# Editing a nanobody against a CENP-V/GFA domain-containing protein

The target is a CENP-V/GFA domain-containing protein from leotiomyceta.

Target sequence: MLGSGNHVCGNVSFVFSGEPAMTALCHCMDCQKWSGSAFSSNVAVPTAQFSVTKGLPRNPETGPELEFLAKNIVFSFVVPEGMPGITQIKTGSLQETNIPIAAEIFVTRRREYVSPVAGAIQASEML

Starting nanobody, numbered sequentially along the chain: DVQLQASGGGSVQAGGSLRLSCVASQNVSKMLALGWYRQVPGSQRERVALILNKFDIYAGSVEGRFTISRDNAKNSIYLQMNNLKPEDSAVYYCRALSDRSYWGQGTQVTVSS

A model of the two together, with the target as the first chain:
């Protein structure tokens, strides 16, 4: 699989290759608050198969303007604490829109207006 | 309900090897994630290794020394631990995640200098 995406501001772009390690919706309260949505939607890929093609993820020399954008906008990707070697891409940042969801986690927090994704594993806990 | 039985712990000198085993009562091939965790008294349980789809993920402190694997035919999960160090001493727990986490009872690993 070969994919690409960008942040809505246009200042950060990326590509990834290979099969995702996981595709999941997270319904936890932190993800709801962080995203301003019913859930976060994620594609986890090995960091070795992920590359930023435009923009600077963090730059101390230009930091105030880039840090302001990062603090005031939804991140397109993160490297999760506790999973070194994995990059989580927020699926709303992807060019590809047709990626199957394999799992939903923290499903006890699912908002009542959202139906379960058919065929996805339904888990009450995190990975 | 999934039951996990962990084994293979023991005492070994630094630089030695141990292989942990965990037998599940149900198909490990249907689990969202499979892993090994460890805990020393007074500390939180920490993730050591995780199988996520086709990928193995390791804590930095064990990368290159430990190998997680599974055998779907035997409903088993393994942790091969090489070049053991005293700081690897802990109770090791296997985990299988599906609708919830299922944990093994733990197996003690003690590494003497």
């Amino acid at each position: 699989m070969l994919g690409s995406g960008n942040h809505v501001c246009g200042n950060v772009s990326f590509v990834f290759s290979g099969e995702p390690a996981m595709t999941a919706l997270c319904h936890c309260m932190d993800c709801q608050k962080w995203s301003g949505s019913a859930f976060s939607s994620n594609v986890a890929v090995p960091t070795a198969q992920f590359s930023v093609t435009k923009g600077l993820p963090r730059n101390p020399e230009t930091g105030p303007e880039l840090e302001f954008l990062a603090k005031n906008i939804v991140f397109s990707f993160v490297v999760p604490e506790g999973m070194p070697g994995i990059t989580q891409i927020k699926t709303g940042s992807l060019q590809e829109t047709n990626i199957p969801i394999a799992a939903e986690i923290f499903v006890t927090r699912r908002r009542e207006y959202v139906s379960p994704v058919a065929g996805a594993i339904q888990a009450s806990e995190m990975l | 309900d999934v039951q996990l039985q962990a084994s293979g712990g023991g005492s070994v000198q630094a630089g030695g090897s141990l292989r942990l085993s965990c037998v599940a009562s149900q198909n490990v091939s249907k689990m969202l994630a499979l892993g090994w965790y460890r805990q020393v008294p007074g500390s939180q349980r920490e993730r050591v290794a995780l199988i996520l789809n086709k990928f193995d993920i390791y804590a930095g402190s064990v990368e290159g020394r430990f190998t997680i694997s599974r055998d779907n035919a035997k409903n088993s999960i393994y942790l091969q631990m090489n070049n053991l160090k005293p700081e690897d001493s802990a109770v090791y727990y296997c985990r299988a995640l599906s609708d919830r986490s299922y944990w093994g009872q733990g197996t003690q690993v003690t590494v003497s200098s």

All structures and binding changes described here are computed predictions, not laboratory measurements.

## 1. R95K

The first candidate carries R95K in CDR3, and predicted affinity decreases. In the parent, the starting nanobody, R95 forms a salt bridge with target E125 and a hydrogen bond to the backbone of target M126. The candidate cannot be placed reliably, so the lysine's contacts are unknown. Lysine keeps the charge, which suggests that arginine's reach and branched hydrogen-bonding tip also matter. R95 stays.

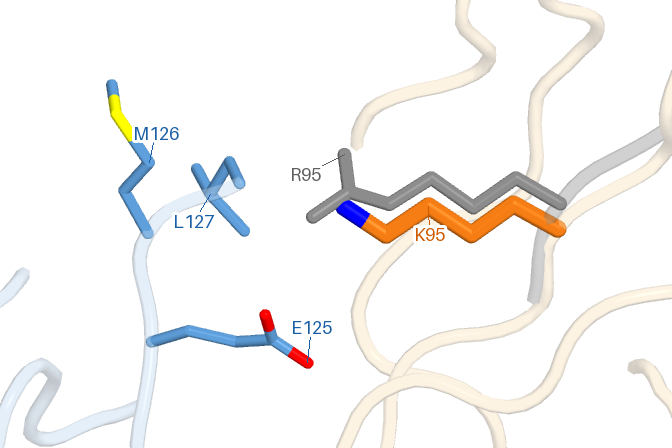
R95K beside target E125, M126 and L127, with the old side chain gray, the new one orange and target residues blue. Each close-up shows one of several predicted models, with close polar atoms joined by dashes; the discussion ignores those that don't recur across predictions.

## 2. N53H, S98D, S101N

Together, N53H in CDR2 and S98D and S101N in CDR3 are predicted to diminish binding sharply. The parent's N53 hydrogen-bonds to the backbone of target P20 and rests against A21. Binder S98 only grazes target I121, Q122 and A123, while binder S101 bonds to target E125 through both backbone and side chain. No dependable binding mode emerges, and this candidate cannot separate the three edits. None is kept.

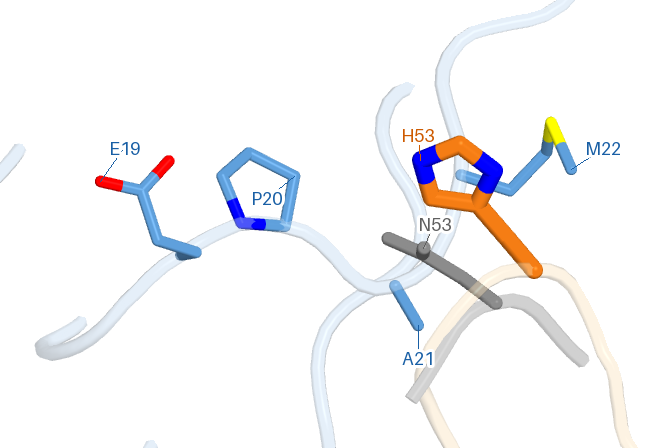
N53H near target E19, P20, A21 and M22.

## 3. S101Y

For S101Y alone, the predicted effect is strongly negative. The candidate's position on the target is uncertain, but a large aromatic ring may not fit where the small serine lets the binder's backbone approach target E125. The parent is unchanged.

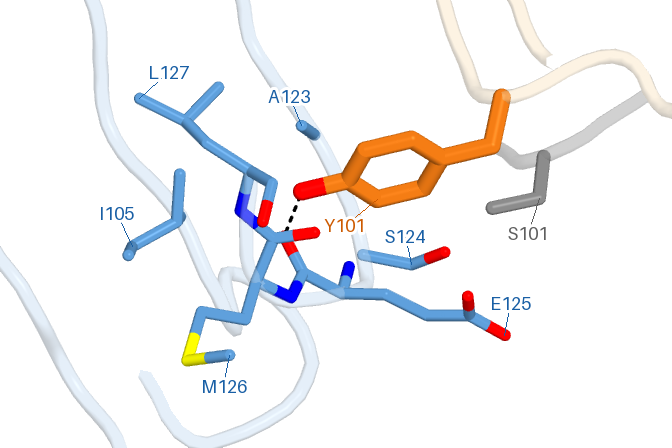
S101Y with target I105 and A123 through L127.

## 4. L32Y

With L32Y in CDR1, predicted affinity decreases steeply. The parent's leucine nestles among target M22, A103, I121 and L127, all nonpolar. There is no trustworthy structure of the candidate, though tyrosine's bulk and polar hydroxyl would plausibly suit this patch poorly. The leucine remains.

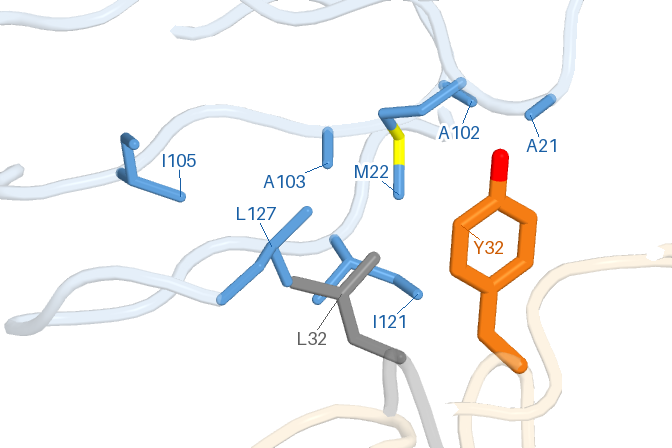
L32Y among target M22, A103, I121 and L127.

## 5. L52Y, I57G, S98E

This candidate combines L52Y and I57G in CDR2 with S98E in CDR3, and is predicted to diminish binding. In the parent, L52 lies against target A21, M22 and L127, and I57 against target M83 and I86. The edits enlarge one hydrophobic side chain, remove the other and add a charge at the interface's edge. Any of these could be responsible, and the modelled complex is too uncertain to say which. All are dropped.

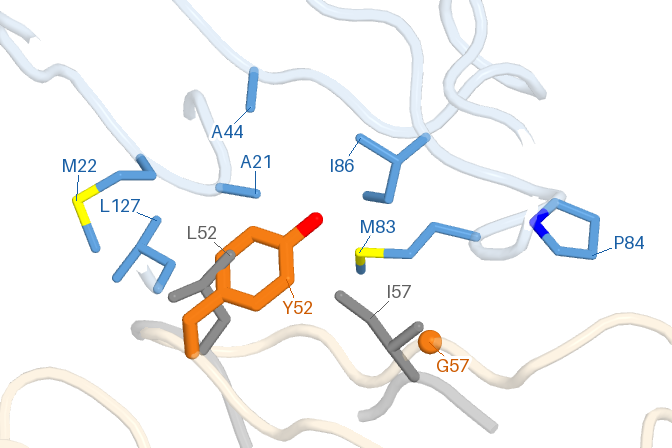
L52Y and I57G near target A21, M22, M83, I86 and L127.

## 6. A33S

A33S in CDR1 is predicted to boost binding. Alanine and serine alike only brush target L127, so the contacts do not explain the gain. This candidate becomes the parent.

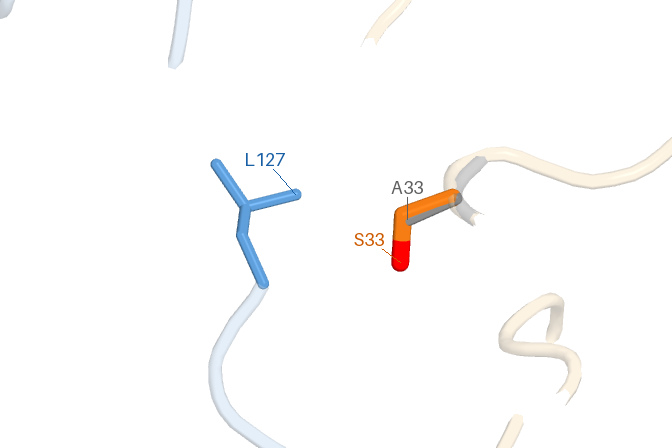
A33S next to target L127.

## 7. R100K

After R100K in CDR3, predicted affinity is essentially unchanged. Either side chain makes only glancing contact with target S124 and E125. The same swap was costly at binder position 95, probably because that arginine makes specific bonds and this one does not. The parent keeps R100.

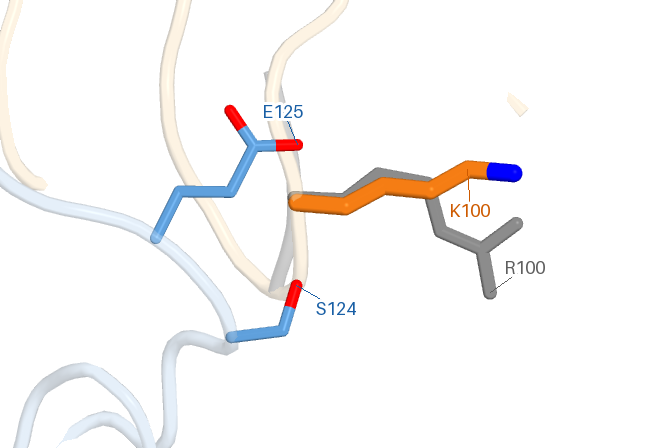
R100K beside target S124 and E125.

## 8. I57F

With I57F in CDR2, predicted affinity increases substantially. The isoleucine touched target M83 and I86. The phenylalanine keeps I86 and spreads across A21, P46 and G85, while binder L50 now meets target M83. Binder R47, in the framework, loses its hydrogen bond to the backbone of target G82.

Alanine, proline and glycine offer a low, nonpolar surface that a flat ring can cover well, and this wider coverage likely outweighs the lost bond. The new parent carries A33S and I57F.

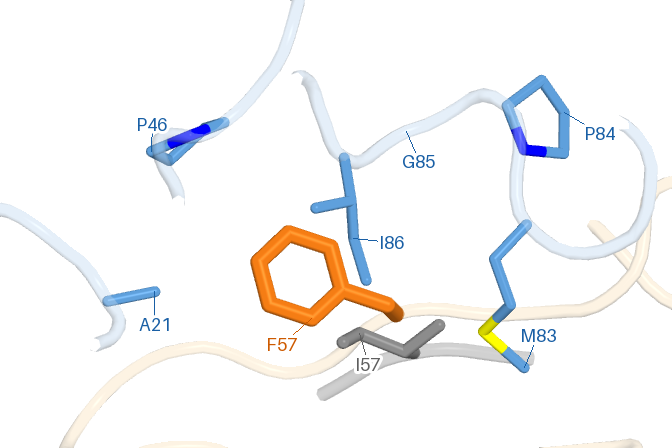
I57F among target A21, P46, M83, G85 and I86.

## 9. L32F, S33R, D99N

The predicted effect of L32F and S33R in CDR1, with D99N in CDR3, is strongly negative. Binder F32 touches the same target residues as the leucine, and binder R33 adds contact with target L127, including a hydrogen bond to its backbone. But where binder D99 used its backbone to bond with target S124, N99 merely skims Q122 and A123.

Elsewhere, binder R47 loses its contacts with target M83 and L127, and binder L52 loses L127, although binder G60 gains a backbone bond with target G82. The larger CDR1 side chains may push their neighbors aside, but no single edit can be blamed. The parent stands.

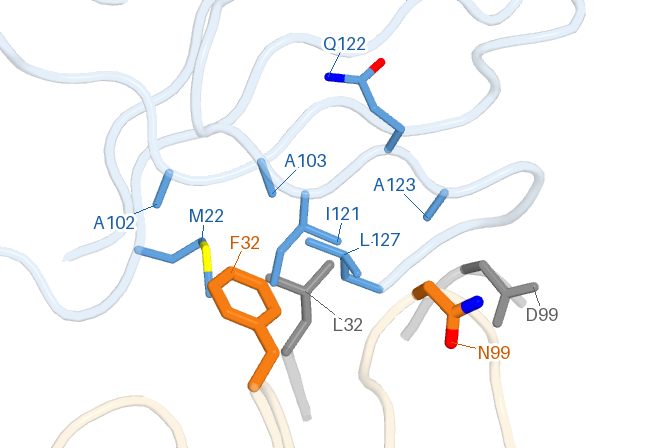
L32F and D99N near target M22, A103, I121, Q122, A123 and L127.

## 10. F55Y

F55Y in CDR2 leaves predicted binding about where it was. The tyrosine preserves phenylalanine's contacts with target A21 and P46, and also touches E19 and hydrogen-bonds to its backbone. Binder N53 gains a hydrogen bond to target E19, and binder K54 a salt bridge. These polar bonds may add little because water competes for the same groups. F55 is retained.

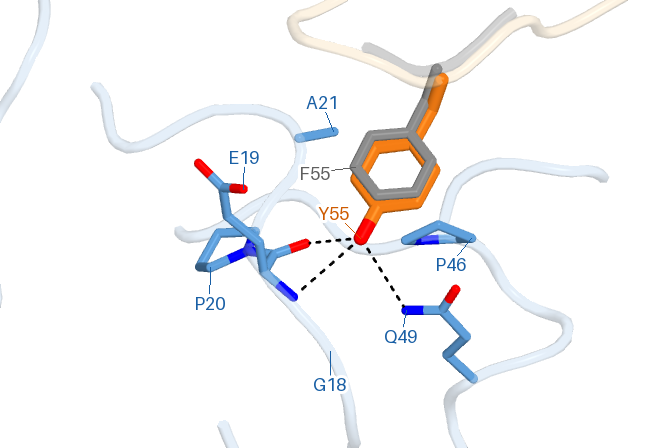
F55Y beside target E19, A21 and P46.

## 11. S101N

On its own, S101N is predicted to diminish binding greatly. The asparagine touches target E125 and still hydrogen-bonds to it, but the bond from the binder's backbone is gone. A new backbone bond between binder G60 and target G82 does not compensate. Taken with S101Y, this suggests that larger side chains here hold the backbone away from E125. The edit may also have contributed to the loss in candidate 2, and it is discarded.

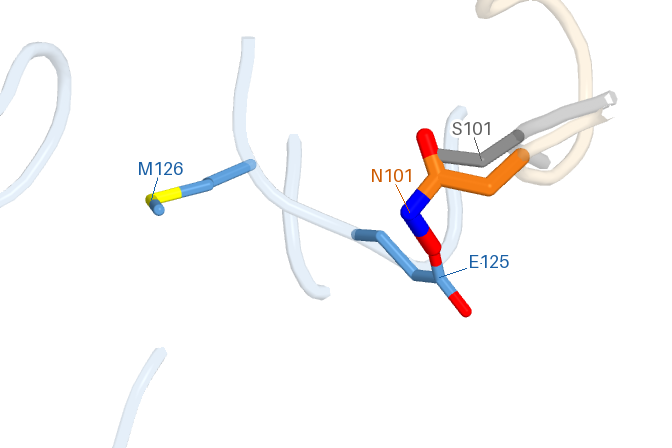
S101N next to target E125 and M126.

## 12. S98H, D99T, S101A

With S98H, D99T and S101A together in CDR3, predicted affinity increases. Binder H98 settles against target I121, which the serine hardly reached. Binder T99 preserves the backbone hydrogen bonds with target S124, and binder A101 keeps the backbone bond to target E125 while giving up serine's side-chain bond.

The gain could come from the added packing, or from removing an acidic side chain near target E125, but the edits are not tested separately. The result does suggest that serine's hydroxyl is dispensable at binder position 101. All three edits pass into the new parent.

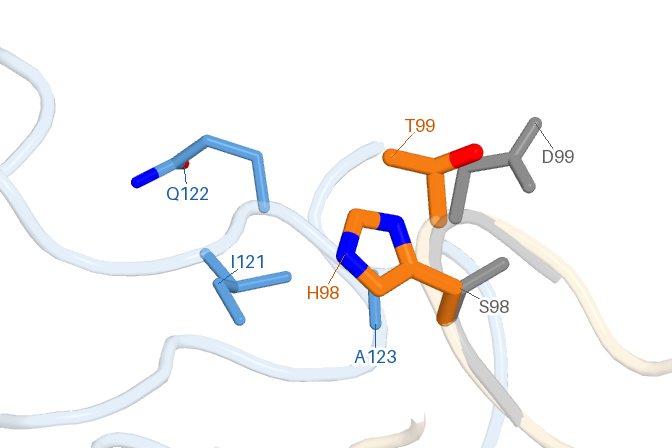
D99T and S98H near target I121, Q122 and A123.

## 13. F55K, L97A, A101S

Combining F55K in CDR2 with L97A and A101S in CDR3 has a large negative predicted effect. Binder K55 still touches target A21 and P46, though with a flexible, charged chain in place of a ring. Binder L97 lay against target A123 and L127, whereas alanine scarcely reaches L127. Binder S101 bonds to target E125 by its side chain, without the backbone bond.

Binder T99 gains contact with target Q122, but binder L32, L52 and N53 lose target A103, L127 and A21, respectively. Serine at 101 served earlier parents, so reduced hydrophobic packing is the likelier cause, although that is an inference. None of the edits is carried forward.

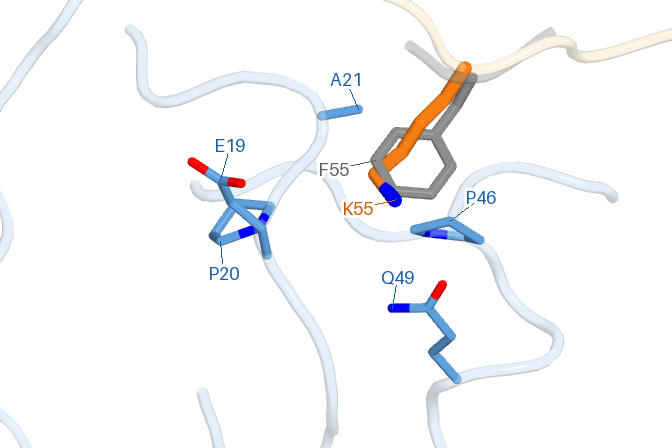
F55K near target E19, A21 and P46.

## 14. F57L

Predicted affinity decreases markedly with F57L. The leucine retains target I86 but gives up A21, P46 and G85, and a backbone bond between binder G60 and target G82 again fails to make up the difference. Both leucine and isoleucine fall well short of phenylalanine, so the ring's breadth appears to matter beyond hydrophobicity alone. F57 stays.

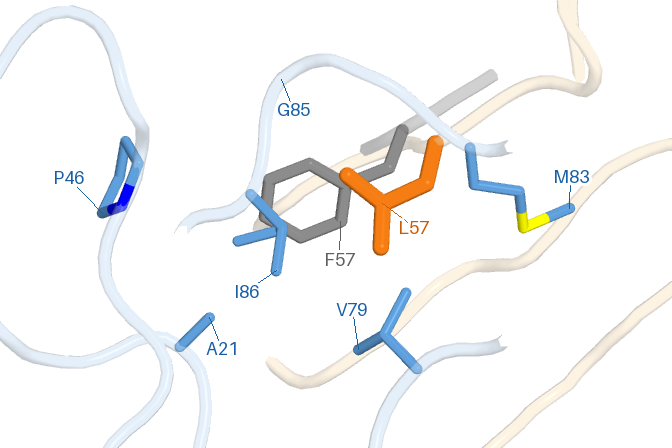
F57L among target A21, P46, G85 and I86.

## 15. L52W

L52W is predicted to diminish binding considerably. Tryptophan keeps leucine's contacts with target A21, M22 and L127 and adds A44, M83 and I86. Binder R47 and N53 gain hydrogen bonds to the backbones of target G82 and A21, respectively, and binder F57 reaches target M83.

However, binder R47 and L50 both lose target M83, and R47 loses its bond to target L127. The bulky ring seems to take space from its neighbors, so touching more of the target need not mean fitting it better. The parent keeps L52.

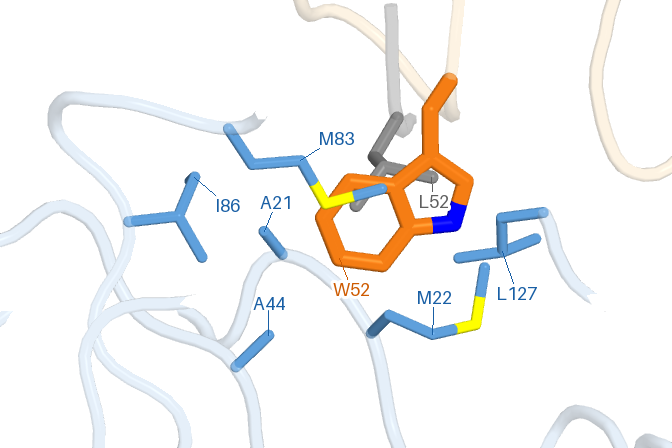
L52W among target A21, M22, A44, M83, I86 and L127.

## 16. L97Q

For L97Q, the predicted effect is negative. Glutamine still touches target L127 but loses A123, and binder R95 loses its hydrogen bond to the backbone of L127. A nonpolar side chain of leucine's size probably seats this end of the target better, which also fits the candidate containing L97A. The edit is not kept.

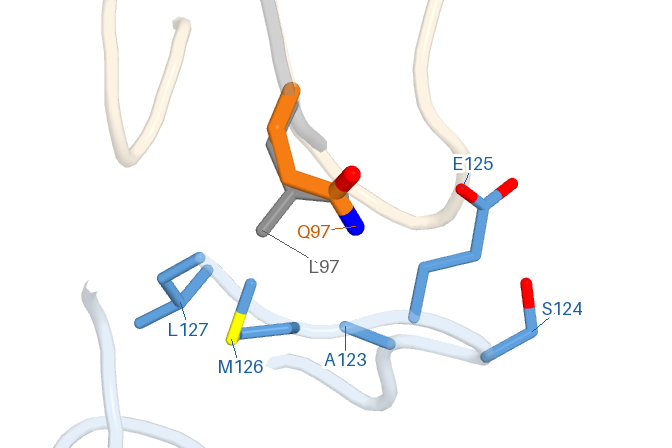
L97Q alongside target A123 through L127.

## 17. L32I

The predicted effect of L32I is roughly neutral. Isoleucine keeps target I121 and L127 but loses A103, and binder R95 again loses its bond to the backbone of target L127. That bond alone therefore seems unlikely to explain the L97Q result. The patch appears to accept either aliphatic shape, and the parent keeps L32.

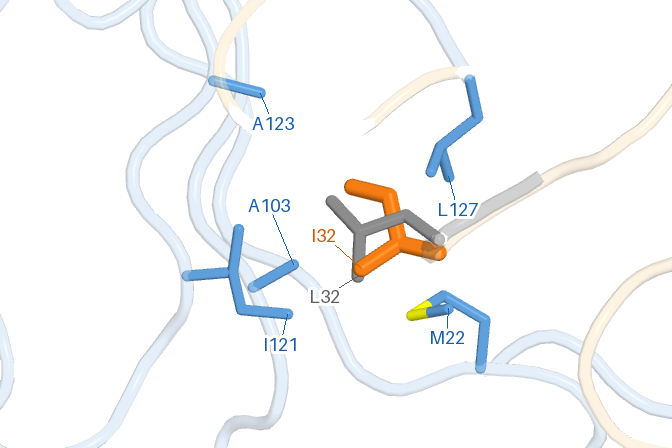
L32I among target A103, I121 and L127.

## What this target wants from a binder

The best design is candidate 12, carrying A33S, I57F, S98H, D99T and S101A. Its modelled interface is confident, and its predicted binding is far stronger than the starting nanobody's.

Final sequence: DVQLQASGGGSVQAGGSLRLSCVASQNVSKMLSLGWYRQVPGSQRERVALILNKFDFYAGSVEGRFTISRDNAKNSIYLQMNNLKPEDSAVYYCRALHTRAYWGQGTQVTVSS

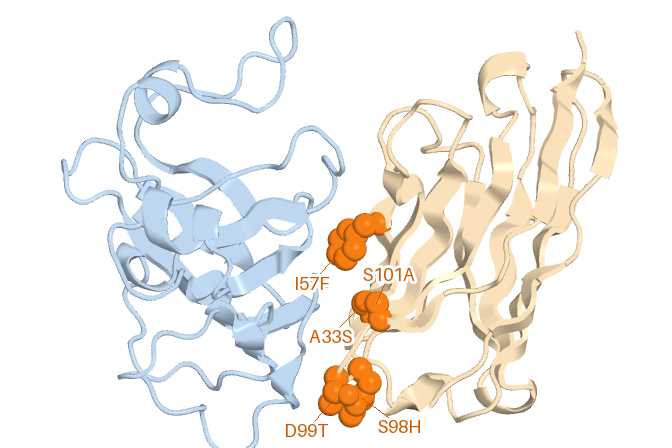
The final complex, with the target pale blue, the binder pale orange and side chains that differ from the start as orange spheres.

The predictions favor hydrophobic side chains matched in size to their sites. Binder position 57 does best with phenylalanine, covering target A21, P46, G85 and I86, and position 55 accepts phenylalanine or tyrosine against target A21 and P46. Around target L127, they favor leucine at binder positions 52 and 97, and leucine or isoleucine at 32.

Along the target's C-terminal stretch, the predictions favor arginine at binder position 95, which in the final design bonds to the backbone of target M126 and L127. They also favor a CDR3 backbone that bonds to target S124 from position 99 and to E125 from position 101, where a small alanine or serine fits. Histidine at 98 and threonine at 99 are supported only together with alanine at 101, and serine at 33 is favored for no evident reason.

They disfavor aromatic rings at binder positions 32 and 52, larger side chains at 101, lysine at 95, a polar or shortened side chain at 97, and loss of the ring at 57. Extra polar bonds to target E19 bring no clear predicted benefit.